# Exploring side-chain swaps in a minibinder for a thiol:disulfide interchange protein

The surface this binder covers combines exposed hydrophobic and aromatic side chains, loops with accessible backbone, and several arginines. It belongs to a thiol:disulfide interchange protein from Ectothiorhodospiraceae, and the binder is a helical miniprotein of 94 residues.

Target sequence: MALSRRRFNQTLLGGMAVALSPSVFANMVEGSDWRSIARPQRTLPDGQIGLTMFFSYGCPFCGQMHRAMGGWLASLPEDVVFQRVPVSFNRDAWAMLSRLYFALETTGDAERLSQEIYDAIGVRREPLFDEAQITAWVTARGVDATAFRQAFQASQTSSLVARSDRLQTRFEVRSVPTLVVDGRYAVVGQGATSYQELFDIADQLIIRARS

Starting binder: MAKLMAKLTLEGMVEMAKKRGGELTPEELREEADYFFDMLIKSMAPDNAPFLKEFKEEAKEMVENGELPLTEKEKELVERLLEGIEKVEKEENQ

Co-folded model of the target and the binder:
């Protein structure tokens, strides 16, 4: 009997089948599951908790997390505000993708195109690392070309990219994707084997941030 | 995180090999392994040698424990990925 392989046969029990697992909530280990940020910074008004994903469109793992998190994001409490912060890791190509993110935020197209951008780069391996390629790509998908070029070239977008990279350094984010709660706690997930385990850690950190 | 990234990387390599009908020339195999290696390196800040070491250990353990059954071509992909990590580790120690 391969009882330890998968335990899903136990999911159809009557009555007390809904498992509240105290070990998930009680057994978080600082250092391996999560860490305190030495230089915390809140970015939201009192009464709101930031859930921040540090990412790059050039990172296929970020695309996988984004695909996995939709249902989890939809189930978050009303006081949790999801935010995204792009990083460049000193790569010109990734700095260009950070400009893409902020330009699409300005035109209002970032959320609807995000998974498609990840897939274009990470799955189809399309070259989206210069302004002309990026502009043609987003224009073909309904983004206003004039508004996009203005946003993409704006000094304000350069300032946002620089601020995002400074926040990454301040929070000591050394890999992407990384989830940060309330600008105070980073998910580490050293032993995690699924994105759901990272989301479970973030849920517990959200509770911690309220207290 | 290294464990999760190792699992996802190896599963991605298997899925790519299956999509190609399991037929890769030796050059295509090298190109695909190099692509997965490049993706891994780019997801990290520079000089993240402890993460790479942990990734390598987790990936080797998954193959050795049979957690991910691999064809011979898929084993070659994994071996080439691990060689790329070892080269980066060697260059960082120089």
């Amino acid at each position: 009997m391969a009882l330890s392989r998968r335990r899903f046969n136990q999911t159809l029990l009557g009555g007390m089948a809904v498992a509240l697992s105290p070990s998930v909530f009680a057994n978080m280990v600082e250092g391996s599951d999560w860490r305190s940020i030495a230089r915390p910074q809140r970015t939201l008004p009192d009464g709101q908790i930031g859930l921040t994903m540090f990412f790059s469109y050039g990172c296929p793992f970020c695309g996988q997390m984004h695909r996995a998190m939709g249902g989890w994001l939809a189930s978050l409490p009303e006081d949790v505000v999801f935010q995204r912060v792009p990083v460049s890791f000193n790569r010109d190509a990734w700095a260009m993708l950070s400009r893409l993110y902020f330009a699409l935020e300005t035109t209002g197209d970032a959320e609807r195109l995000s998974q498609e951008i990840y897939d274009a780069i990470g799955v189809r391996r399309e070259p989206l690392f210069d302004e002309a390629q990026i502009t043609a790509w987003v224009t073909a998908r309904g983004v206003d070309a004039t508004a996009f070029r203005q946003a993409f070239q704006a000094s304000q977008t350069s300032s946002l990219v620089a601020r995002s990279d400074r926040l990454q350094t301040r929070f000591e984010v050394r890999s992407v994707p990384t989830l940060v709660v309330d600008g105070r706690y980073a998910v580490v997930g050293q032993g995690a084997t699924s994105y759901q385990e990272l989301f479970d850690i973030a849920d517990q950190l959200i509770i911690r941030a309220r207290s | 995180m290294a464990k999760l990234m190792a699992k996802l990387t190896l599963e991605g390599m298997v899925e790519m090999a299956k999509k190609r009908g399991g037929e890769l020339t030796p050059e295509e195999l090298r190109e695909e392994a190099d692509y997965f290696f490049d993706m891994l390196i780019k997801s990290m800040a520079p000089d993240n040698a402890p993460f790479l070491k942990e990734f390598k250990e987790e990936a080797k353990e998954m193959v050795e424990n049979g957690e991910l059954p691999l064809t011979e071509k898929e084993k070659e992909l994994v071996e080439r990925l691990l060689e790329g990590i070892e080269k980066v580790e060697k260059e960082e120690n120089q």

All structures here are predicted, and every binding outcome is computed from them rather than measured.

The binder's first helix lies against target residues T193 to L198 and F61. Its second helix runs past the target's R125, P60 and W94, leading into a loop beside F89 and R174. Each step makes one or two swaps in the parent sequence, meaning the best design so far, and is compared with it.

## Step 1: K7T and S43P

Binder K7, in the first helix, only grazes target T193. Binder S43, at the end of the second helix, rests against target F61 and forms a backbone hydrogen bond with V176.

Computed binding goes down sharply, and both swaps are dropped. T7 finds no lasting contact, while P43 trades F61 and V176 for W94. Binder residues 41 and 42 also lose their hydrogen bonds to target R91. Proline has no backbone NH and may distort this segment, though the swaps cannot be judged separately.

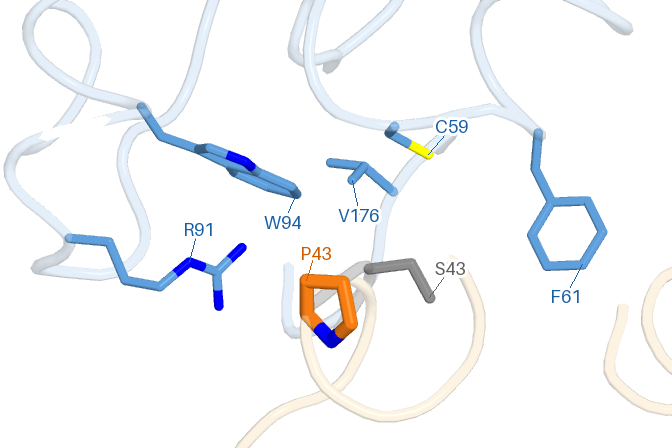
S43P near target F61, R91, W94 and V176, with the old side chain gray, the new one orange and target residues blue. Throughout, dashed lines are the polar contacts of just the one model drawn; the text counts only contacts that most of the models share.

## Step 2: S43E

This time S43 changes alone, its small side chain beside target F61 giving way to a longer, charged one.

By the model, the variant is far less likely to bind, so serine stays. E43 touches W94 instead of F61 and V176, and the following binder loop loses hydrogen bonds to target R91 and R174. Glutamate probably cannot fit while the backbone stays close to V176.

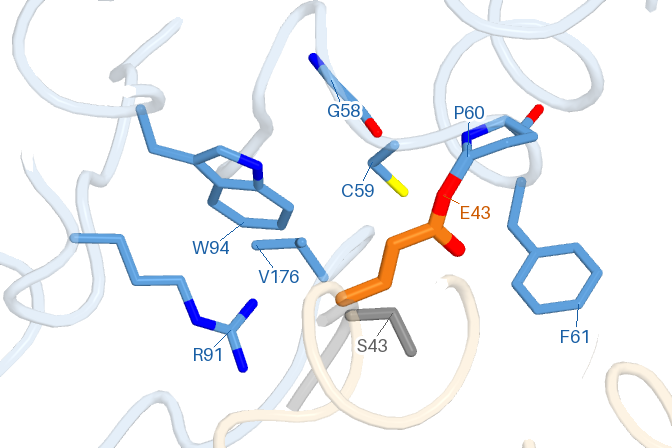
S43E with target residues including F61, R91, W94 and V176.

## Step 3: L4H

Binder L4 nestles among target T193, S194, Y195 and L198, and its backbone hydrogen-bonds to A192.

Computed binding goes down steeply, and the swap is rejected. The model cannot place this binder with confidence, so its contacts cannot be read. A polar, rigid imidazole is plausibly a poor substitute for leucine in this largely hydrophobic niche.

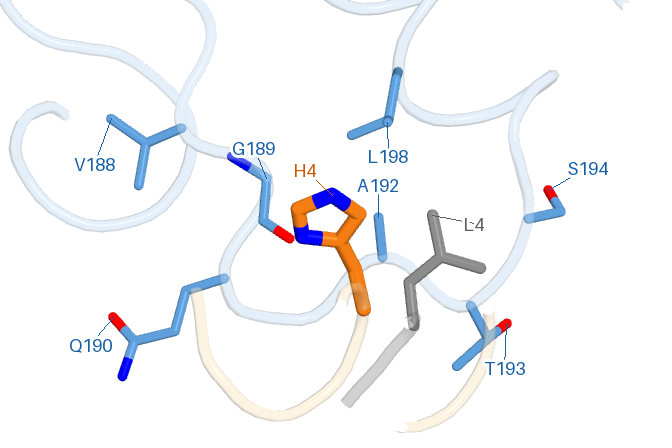
L4H beside target A192, T193, S194 and L198.

## Step 4: S43Y

An aromatic ring now replaces the serine that contacts target F61 and V176.

The model rates this design much less likely to bind, leaving the parent sequence unchanged. Y43 meets W94, while binder K42 loses its own contact there. Proline, glutamate and tyrosine all forfeit the V176 hydrogen bond, suggesting that this site needs a small residue with an ordinary backbone.

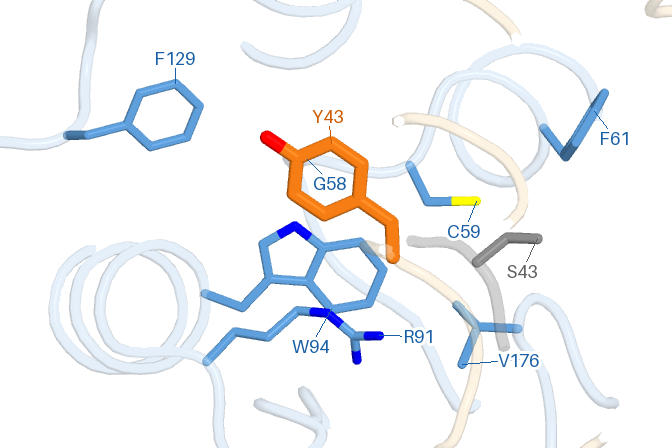
S43Y among target residues including F61, W94, F129 and V176.

## Step 5: E58N

Binder E58 sits in the third helix and has no persistent contact with the target.

Computed binding goes up, and E58N enters the parent sequence. N58 is equally remote, but the backbone of binder D47 gains a hydrogen bond to target R174. Removing a charge may subtly reposition the nearby loop, although no direct contact explains the gain.

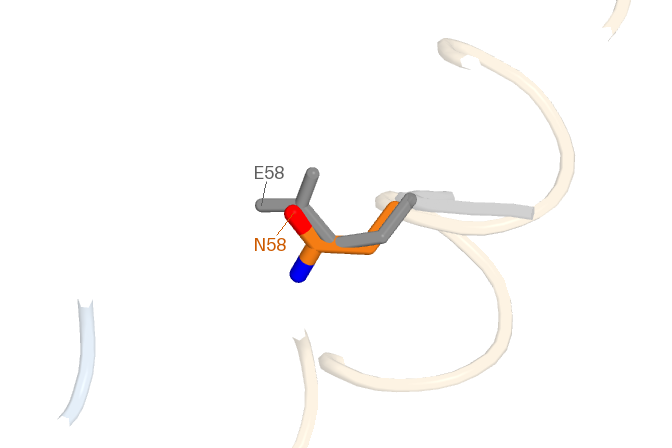
E58N, with no target residue close enough to be drawn.

## Step 6: K3T and E54S

In the current parent sequence, K3 lies against target G191 and T193. Binder E54, in the third helix, touches and hydrogen-bonds to target Q190.

The pair is far less likely to bind, by the model, and is discarded. T3 keeps G191 and bonds to the Q190 backbone but loses T193, while S54 disengages. Shorter side chains may lack the reach this target loop requires, though either swap could be responsible.

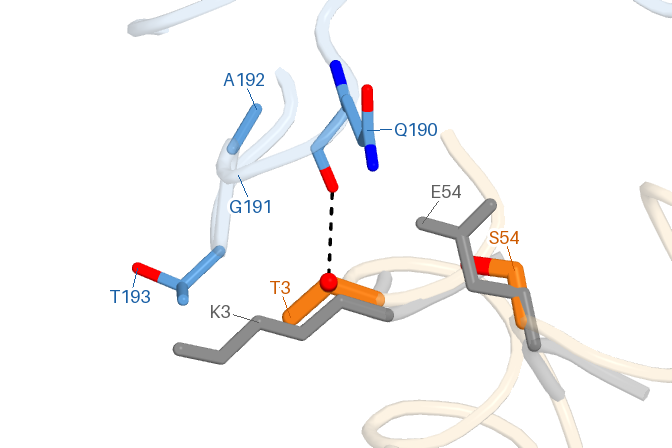
K3T and E54S with the target stretch from Q190 to T193.

## Step 7: L40Y

Binder L40, in the second helix, makes only glancing contact with target F61.

Computed binding goes down, so leucine remains. Y40 presses against both P60 and F61, and new contacts appear elsewhere. However, binder M39 loses P60, and I41 loses its hydrogen bond to R91. The ring seems to win contact by displacing its neighbors, a reminder that a larger side chain need not fit better.

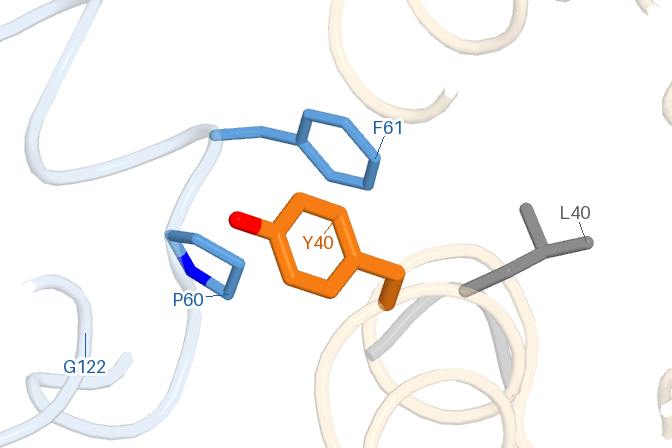
L40Y near target P60, F61 and G122.

## Step 8: Y35N

Binder Y35 leans on target R125 and hydrogen-bonds to the backbone of G122.

Computed binding holds about level, and the parent sequence keeps tyrosine. N35 still touches R125, but the G122 bond disappears, as does the salt bridge between binder E32 and R125. These polar contacts may contribute little, or a new contact between binder F51 and target S175 may compensate.

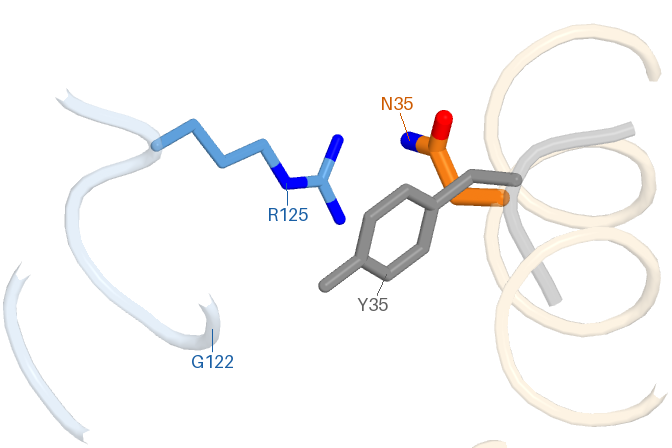
Y35N beside target G122 and R125.

## Step 9: K7Y

In the present parent sequence, binder K7 donates a hydrogen bond to the backbone of target T193.

The design becomes less likely to bind, by the model, and the swap is set aside. Y7 merely brushes T193, without the bond. Lysine's flexible chain probably delivers a donor to the backbone carbonyl more easily than a stiff ring can.

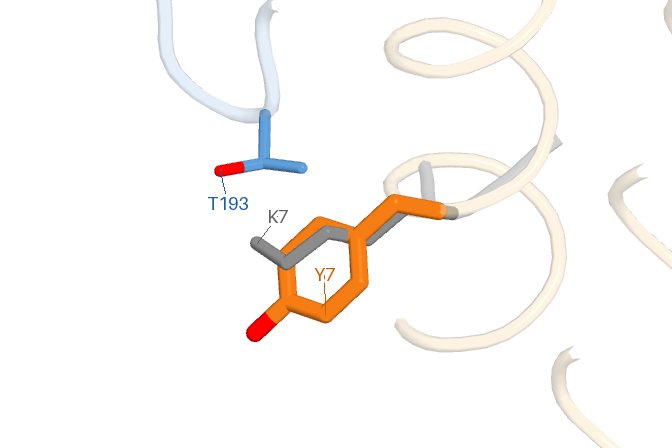
K7Y next to target T193.

## Step 10: M44I

Binder M44 begins the loop after the second helix, and its backbone hydrogen-bonds to target R91.

Computed binding goes up, and I44 is carried forward. The R91 bond survives and binder F51 meets target S175, while some contacts fade, including the bond from binder L4 to A192. The F51 contact also appears in steps 8 and 9 without benefit, so the contacts leave this gain unexplained. Branched isoleucine may stiffen the loop.

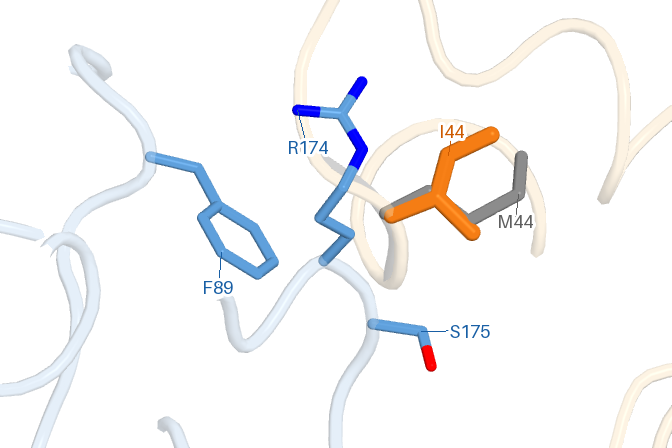
M44I near target F89, R174 and S175.

## Step 11: I41L and A45G

The backbone of binder I41 hydrogen-bonds to target R91. Binder A45 tucks against target F89 and R174 and shares a backbone hydrogen bond with the latter.

By the model, this combination is less likely to bind, and neither swap is kept. Both hydrogen bonds persist, but G45 loses alanine's snug contacts. A missing methyl group and a floppier loop are plausible causes, though I41L may also contribute.

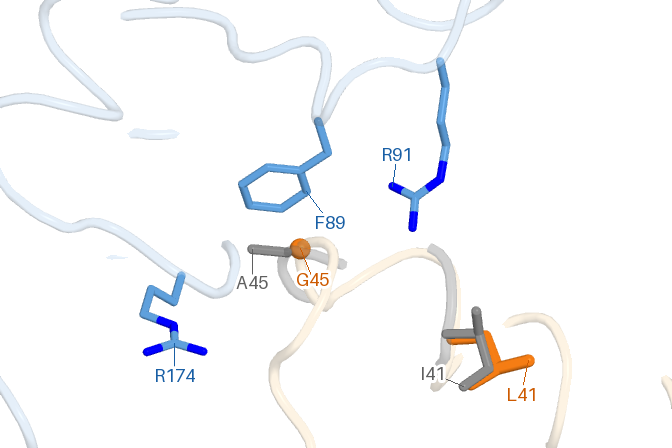
A45G and I41L with target F89, R91 and R174.

## Step 12: M5E and K42R

Binder M5 rests on target F61. Binder K42 lies against target W94, with its backbone hydrogen-bonded to R91.

Computed binding goes down, and the parent sequence stands. R42 retains both contacts and adds a hydrogen bond to the backbone of target G58, while E5 still touches F61. Placing a carboxylate against that hydrophobic ring could outweigh the added bond, but neither swap is tested alone.

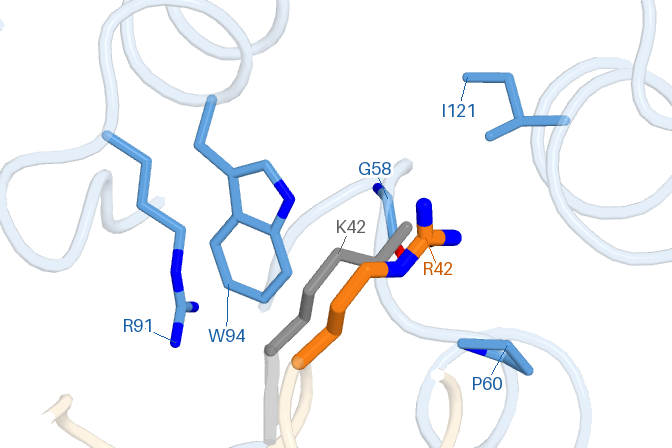
K42R among target G58, P60, R91, W94 and I121.

## Step 13: M5Y and P46H

Binder M5, the neighbor of target F61, changes along with P46, a loop residue that just skims target F89.

The model finds the result less likely to bind, so both swaps are abandoned. Y5 keeps F61, adds P177 and bonds to the V176 backbone. H46 lightly touches F89 and N90, and binder D47 gains a salt bridge to R174. These added contacts do not explain the decline, which might reflect crowding or the loss of proline's rigidity.

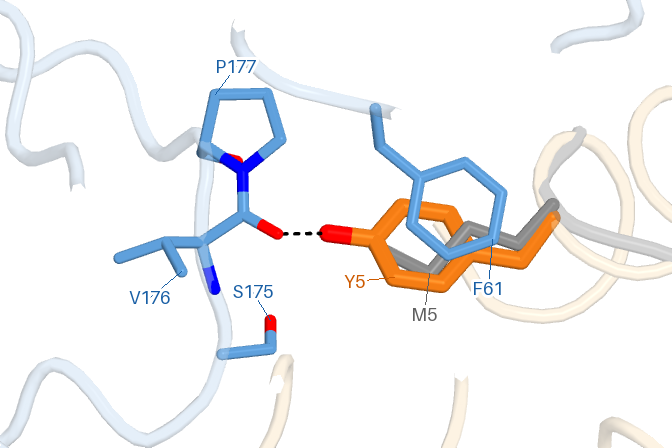
M5Y beside target F61, S175, V176 and P177.

## Step 14: K3Q and K7L

Both binder lysines contact target T193. K3 also touches G191, while K7 hydrogen-bonds to the T193 backbone.

Computed binding goes down, and the lysines are retained. Q3 preserves the old contacts, whereas L7 touches T193 but has no side-chain donor. Losing that bond echoes step 9, although Q3 or the reduced positive charge could also matter.

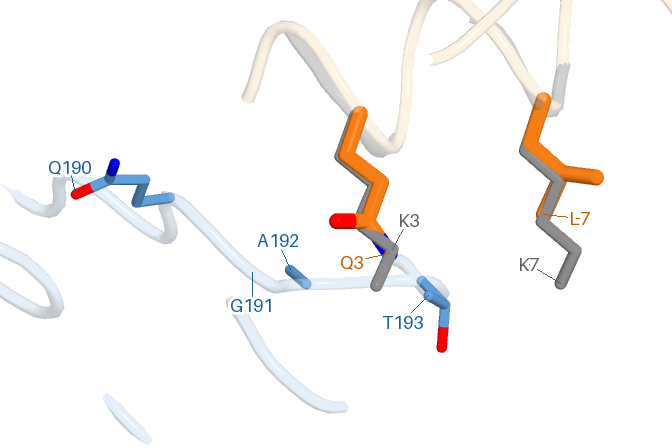
K3Q and K7L along target Q190, G191, A192 and T193.

## Step 15: M39N and K42N

Binder M39 covers target P60 and F61. One helical turn along, K42 touches target W94 and bonds to R91 through its backbone.

This pair is more likely to bind, by the model, and joins the parent sequence. N39 keeps only P60, while N42 retains W94 and the backbone bond and also engages R91 with a side-chain hydrogen bond. A neutral amide plausibly suits arginine better than a positive lysine does, though the credit belongs to the pair. The gain comes despite binder R20 now lying near the similarly charged target R125.

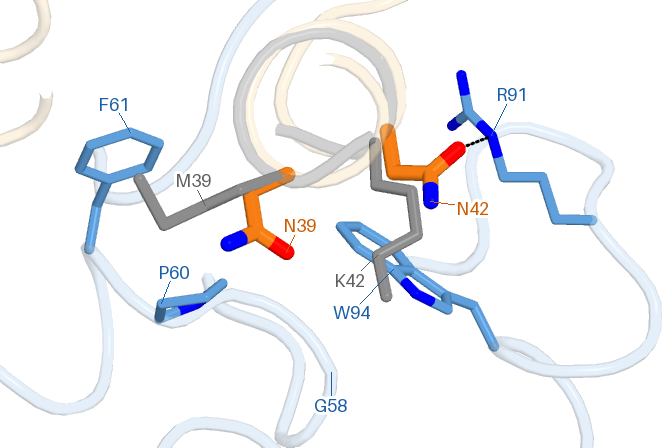
K42N and M39N with target G58, P60, F61, R91 and W94.

## The resulting design

The best design overall carries M39N, K42N, M44I and E58N. Its predicted interface is confident, and by the model it is far more likely to bind than the starting binder.

Final binder: MAKLMAKLTLEGMVEMAKKRGGELTPEELREEADYFFDNLINSIAPDNAPFLKEFKENAKEMVENGELPLTEKEKELVERLLEGIEKVEKEENQ

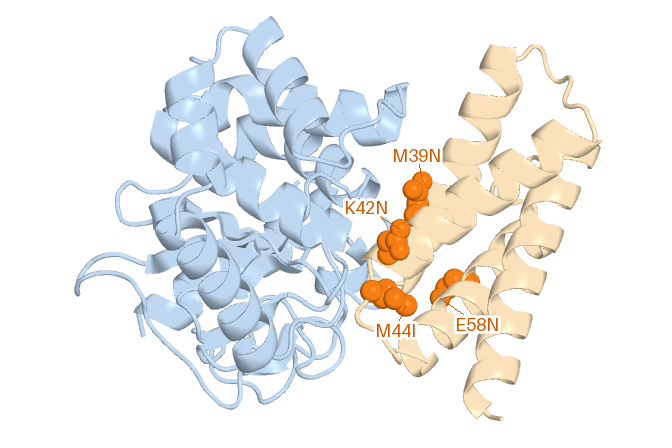
The whole final complex, with the target pale blue, the binder pale orange and side chains that differ from the start as orange spheres.

## What this target wants from a binder

The predictions favor leucine at binder position 4, against target Y195 and L198, and small serine at 43, where the backbone pairs with target V176. Histidine at 4 and glutamate or tyrosine at 43 each carry a large computed cost, as does the pair containing P43.

Around target R91 and R174, the model favors backbone hydrogen bonds from binder residues 41 to 47, with isoleucine at 44 and asparagines together at 39 and 42. Lysine at 7 appears to suit the target's T193 backbone. Paired swaps give weaker support for keeping K3, M5, A45, P46 and E54.

Binder position 35 tolerates asparagine, and the distant position 58 fares better with asparagine than glutamate. The predictions discourage tyrosine at 7 or 40, and they warn against adding contacts at the expense of the close fit along target R91 and R174 to V176.